Scientist: The target is a DUF4189 domain-containing protein: MASPAARLLATTAALSLLASGSPARAEPAGPNLAAGYATCYGGAKRSYFDTGAWGGEAGTYRTSTRCRDINVRNASEFGTEACVVFVDRTDACNYLTYLPANSGFVTVATNVRDGVSFRIRFSNLRYEYEPLEAYHAF

The starting nanobody, numbered sequentially, is: EVQLVESGGGLVQPGGSLRLSCTASGMISSFYLMGWYRQAPGNQRELAATIMSRGGPKYADSVKGRFTISRDKNTVYLQMNSLKPEDTAVYYCHLKQVDRRGRIVEYWGQGTQVTVSS

A model of the two together, with the target as the first chain:
């Protein structure tokens, strides 16, 4: 009667051999970074432009500590371009960013201070036939 | 500023084929929609097919499977197969793009006649 207790062994890779060459502690996922991601996308605001409505500007929104950047998710069945209009300073686009159909979140402005008022302007070229739906994390 | 030049219309028998082309010139953005609308006498202008500079085509139900829209740079083509008398219309090239202020602007060609008659 052999009961082989052959349940051995966690093999231990000596991570210390690799890690000895790791000079920079990657900025640990700090509470502020993790908190930003945890609340940033979860607090996204929806915009919806029904078929036939020309509209192409969502907002006005105001940046907060929830996100470091302004991010947009295109939930539409067609691709579009979007830009940020910082409404207290100008009516011009910052720059155009392409959002594929049914995209994930794409950063459309970086390094934006908290408390800045803005709108998202879309190139809504199919407004006669298809609704435009998007989610905005800021 | 933007001009659209169509070609390829004509007279054809039922079951025949035609290929329309339209070239856009002037200040064309990298993101636009081009396509074809058609208007038969006594009717409103209606969509036939469109294509985006980034993205796929859209067809009216009445032409799906018979018409194919394609694009090469600023030129759009409409391959029309299995033509029916009901396809008789003036076909207009159409372009939409966004101007520097973020407004949608539209441009139309002069139209090219397609006649399907036995």

Colleague: All structures and binding effects here come from computational prediction, not laboratory measurement.

Scientist: The binder's V98, in CDR3, packs against target S123. Is V98->F predicted to bind tighter or looser?

Colleague: Much looser, with no reliable binding pose. The aromatic ring may be too bulky there.

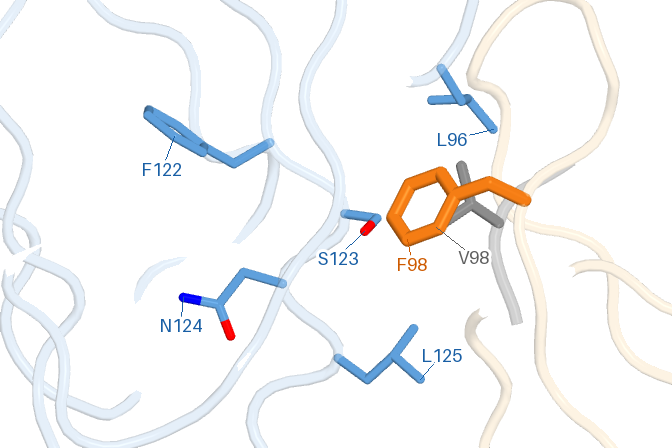
V98->F near target S123 and L125, with the old side chain gray, the new one orange and target residues blue. In every panel, a dashed line is a polar contact in that particular model; the description keeps to bonds found in a majority of the models.

Scientist: Next is F31->E + K96->M + Q97->S. F31 contacts target G79, T80, E81, Y98, S123 and L125. K96 packs against target L125, hydrogen-bonds to its backbone and salt-bridges to E128, while Q97 grazes L125. Is this deleterious?

Colleague: Yes, severely, by prediction; no convincing complex forms. Losing both an aromatic anchor and a salt bridge could explain it, though the mutations can't be separated.

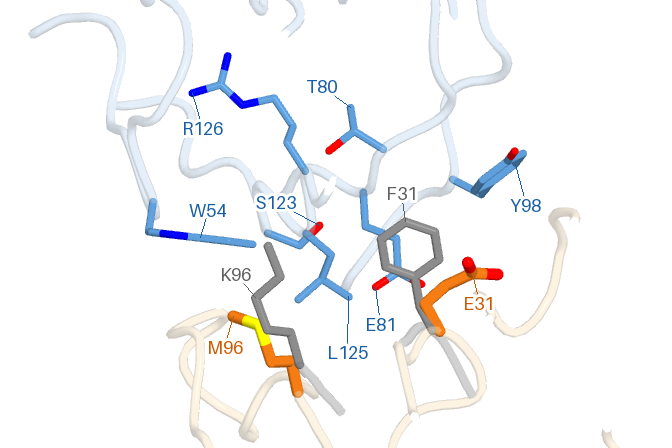
F31->E and K96->M with target E81, Y98 and L125.

Scientist: R54 rests on target Y98, K58 on target R126 and Y129, and V98 on target S123. Is binding impaired by R54->W + K58->G + V98->I?

Colleague: Yes, heavily impaired in the prediction, with no dependable pose. Glycine removes a packing side chain while the others add bulk, so any could be responsible.

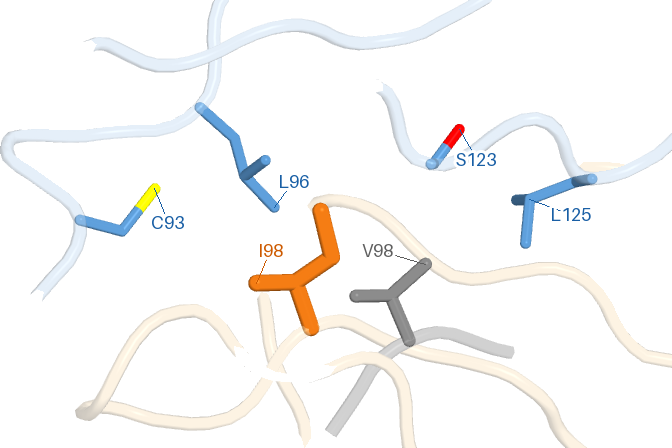
V98->I with target L96, S123 and L125.

Scientist: I104 in CDR3 touches target W54, N124, L125 and Y127. Does I104->L tighten or loosen binding?

Colleague: Predicted binding is far looser, and the placement uncertain. Leucine is the same size, so isoleucine's branching near the backbone may matter.

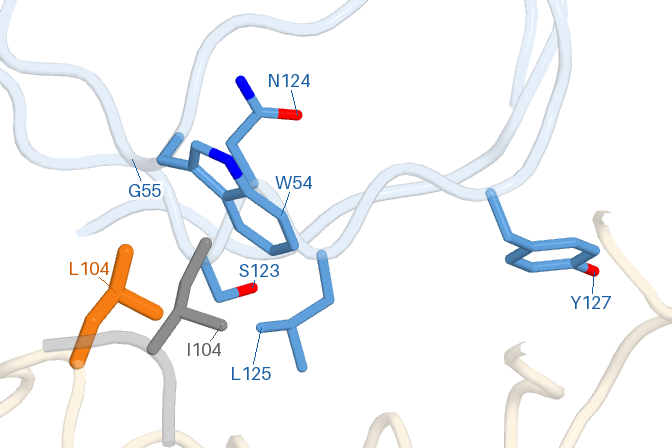
I104->L with target W54, N124, L125 and Y127.

Scientist: M52 in CDR2 lies against target L125 and R126. Is M52->L deleterious?

Colleague: No, it is predicted to help, and this becomes the parent sequence. Leucine keeps both contacts, though the binder's K58 leaves target R126. A less flexible hydrophobic side chain may settle more easily, but the contacts alone don't explain the gain.

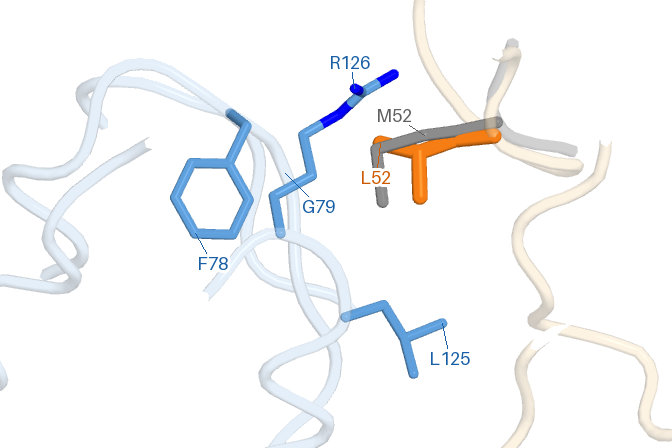
M52->L with target L125 and R126.

Scientist: G102 in CDR3 just brushes target R121. Does G102->W impair binding?

Colleague: Yes, greatly, in the model, which finds no trustworthy pose. In this parent, the loop may be unable to place so large a ring.

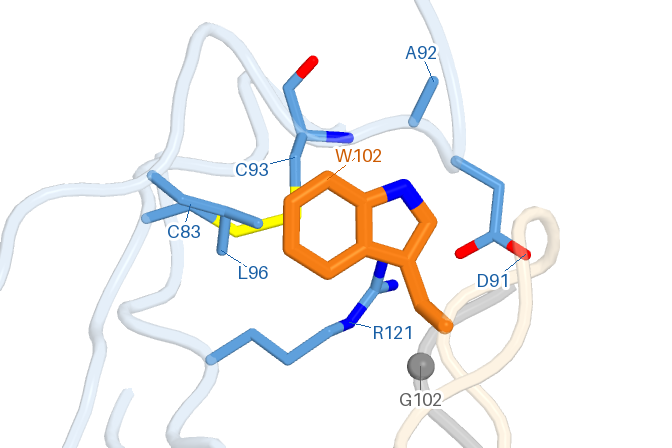
G102->W near target L96 and R121, with the variant overlaid on the parent's pose.

Scientist: K96 holds target L125 and E128. Is K96->H tighter or looser than the parent?

Colleague: Much looser, as computed. Histidine keeps the hydrogen bond to L125's backbone but loses the packing and salt bridge, while the binder's I104 gains contact with target N124. Lysine's reach and positive charge probably both count.

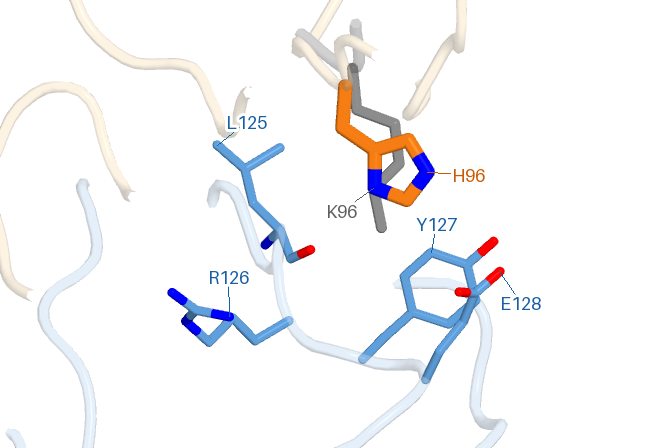
K96->H with target L125 and E128.

Scientist: L52 packs against target L125 and R126. Is L52->P deleterious?

Colleague: Yes, the predicted loss is large, with no credible pose. Proline reaches less far than leucine or methionine and may distort CDR2.

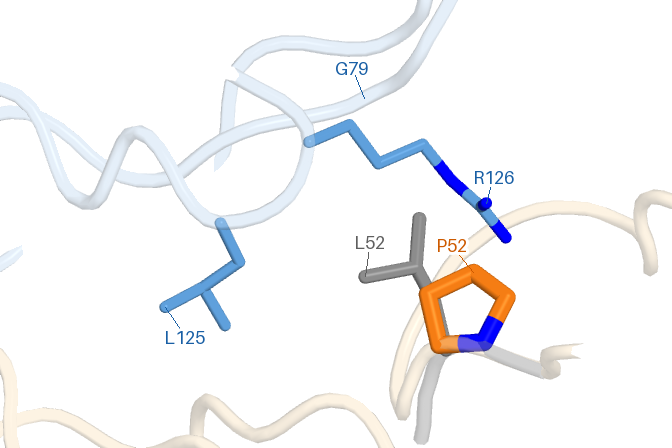
L52->P near target L125 and R126, with the variant overlaid on the parent's pose.

Scientist: In the current parent, I104 touches target W54, L125 and Y127. Is binding impaired by I104->M?

Colleague: Yes, modelled binding drops sharply. Methionine keeps only W54, the binder shifts, and its L33 loses target R126. Relief of the like-charge approach between binder E106 and target E128 doesn't compensate. As with leucine, shape seems to matter beyond hydrophobicity.

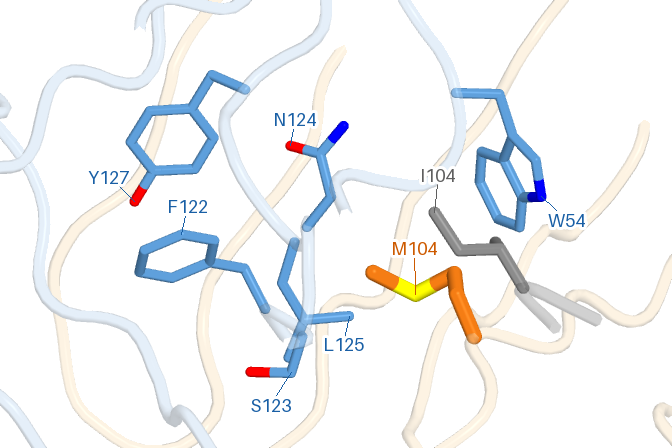
I104->M with target W54, L125 and Y127.

Scientist: The binder's Y32 skims target L125, its G56 backbone hydrogen-bonds to target R126, and K58 rests on target Y129. Is Y32->F + G56->D + K58->F tighter or looser?

Colleague: Tighter by prediction, so it becomes the parent sequence. D56 keeps that bond, packs against target F78 and hydrogen-bonds to the backbone of target G79. F58 spreads over target R126, Y129 and E130, while F32 still only skims L125. The binder's L33 and T50 lose their hold on R126. Replacing a positive charge near that arginine with a ring, and adding an acid, plausibly suits it, but no mutation is isolated.

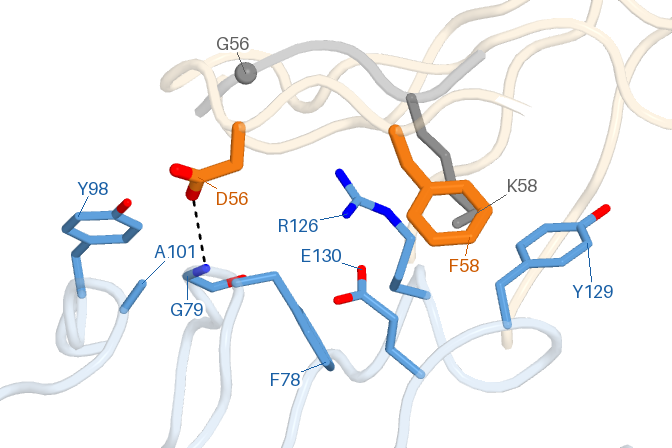
G56->D and K58->F with target F78, G79, R126, Y129 and E130.

Scientist: F31 sits in the target patch around E81, Y98 and L125, while T50 and G55 hardly reach target R126. Is F31->Y + T50->Y + G55->D deleterious?

Colleague: Yes, strongly so in the prediction, leaving no reliable pose. All three enlarge their residues, so crowding is plausible, but its source is unclear.

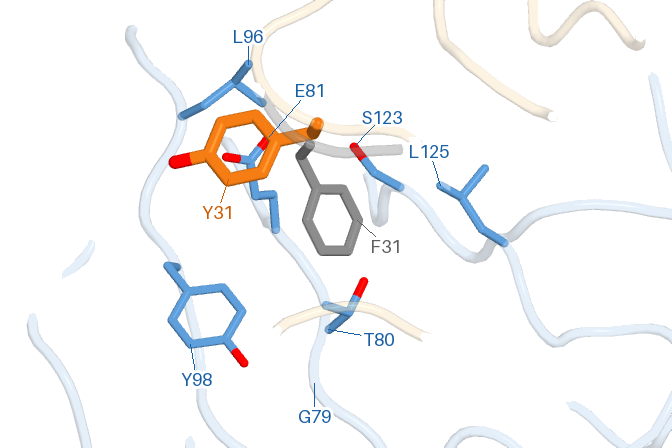
F31->Y near target E81, Y98 and L125, with the variant overlaid on the parent's pose.

Scientist: With F31 and G55 placed as before, and F58 covering target R126, Y129 and E130, does F31->W + G55->N + F58->T impair binding?

Colleague: Yes, badly, according to the model, and the pose is uncertain. Tryptophan may overfill F31's site, threonine offers less surface than F58, and position 55 may need glycine's flexibility. None is tested alone.

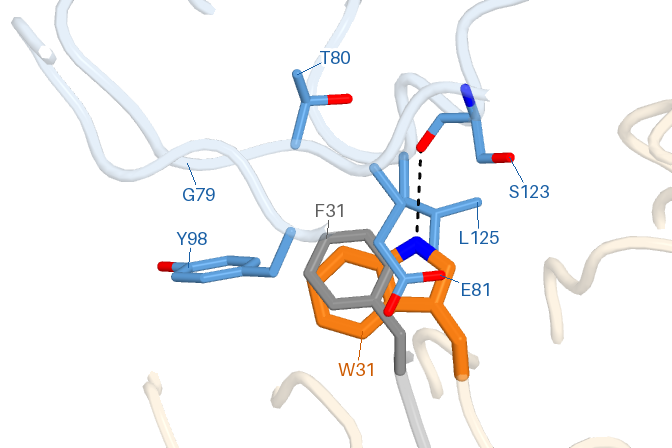
F31->W with target E81, Y98 and L125.

Scientist: L33 in CDR1 packs against target L125. Is L33->K tighter or looser?

Colleague: It is expected to be far looser, with no convincing pose. A charge probably fits poorly against that leucine and near target R126.

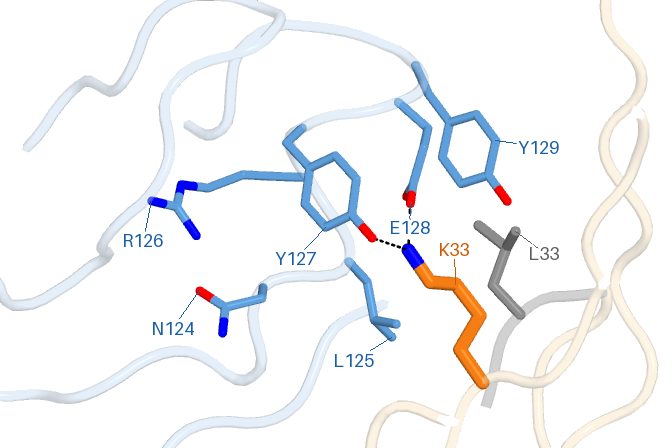
L33->K with target L125 and R126.

Scientist: Is L33->I, at that same L125 contact, deleterious?

Colleague: Yes, predicted binding falls steeply, although I33 still touches L125. The binder's V98 gains target L96, and its R101 gains a salt bridge to target D91 and a backbone hydrogen bond to R121. However, binder L52 and D56 lose target F78, and D56 loses its bond to G79. The altered branching may tilt the binder away from those CDR2 contacts.

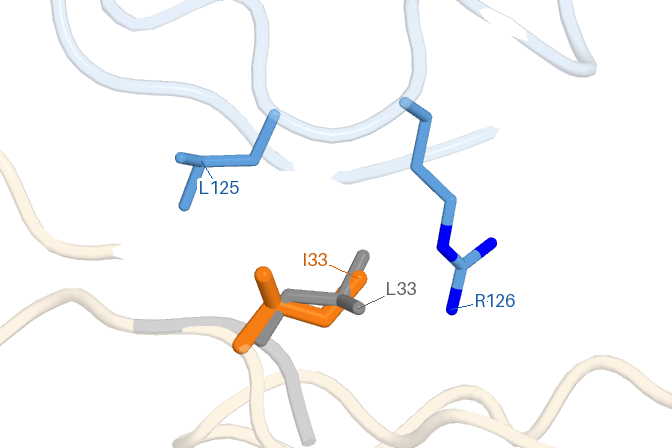
L33->I with target L125 and R126.

Scientist: In the present parent, G102 has no steady target contact. Is binding impaired by G102->W here?

Colleague: Not at all; predicted binding is enhanced, and the mutation is kept. W102 packs against target W54, G56, E57 and R121 and hydrogen-bonds to the backbone of F122. The binder's I104 gains target W54 but loses L125. The same mutation hurt before Y32->F + G56->D + K58->F, so that set may support a pose where the ring fits.

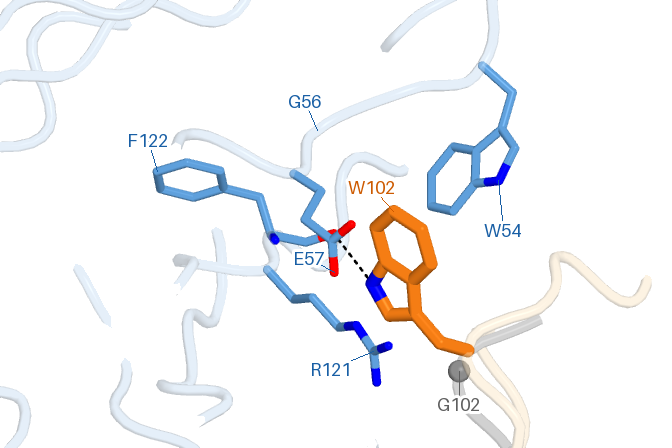
G102->W with target W54, G56, E57, R121 and F122, with the parent overlaid on the variant's pose.

Scientist: Which design is best overall?

Colleague: That one, carrying Y32->F + M52->L + G56->D + K58->F + G102->W. It is predicted to bind far better than the start, with a confidently modelled interface. Its sequence is: EVQLVESGGGLVQPGGSLRLSCTASGMISSFFLMGWYRQAPGNQRELAATILSRGDPFYADSVKGRFTISRDKNTVYLQMNSLKPEDTAVYYCHLKQVDRRWRIVEYWGQGTQVTVSS

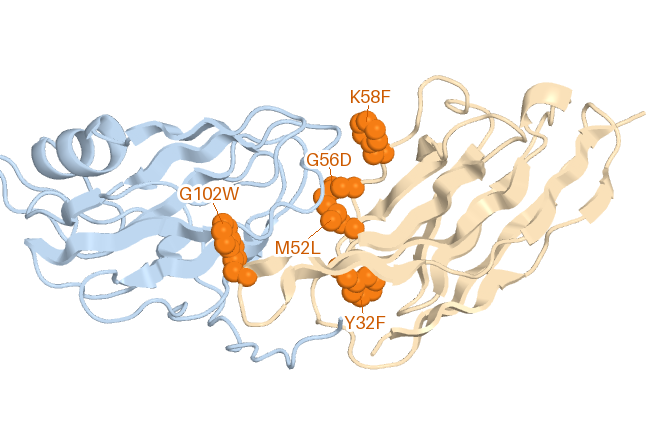
The final complex, with the target pale blue, the binder pale orange and side chains changed from the start as orange spheres.

Scientist: What does this target want from a binder?

Colleague: The predictions favor closely fitted hydrophobic side chains around target L125: leucines at binder positions 33 and 52, and phenylalanine at 31, though that position only changes in combinations. Binder position 96 suits lysine, reaching target E128; 98 suits a small valine against target S123; and 104 suits isoleucine against target W54 and Y127.

Around target R126, they favor binder D56 and F58, introduced together with F32, while framework Y37 and L47 meet target Y129. In that background, tryptophan at 102 adds a patch between target W54 and R121.

They disfavor charge at binder position 33, proline at 52, histidine at 96 and a ring at 98. Even conservative swaps at 33 and 104 are best avoided.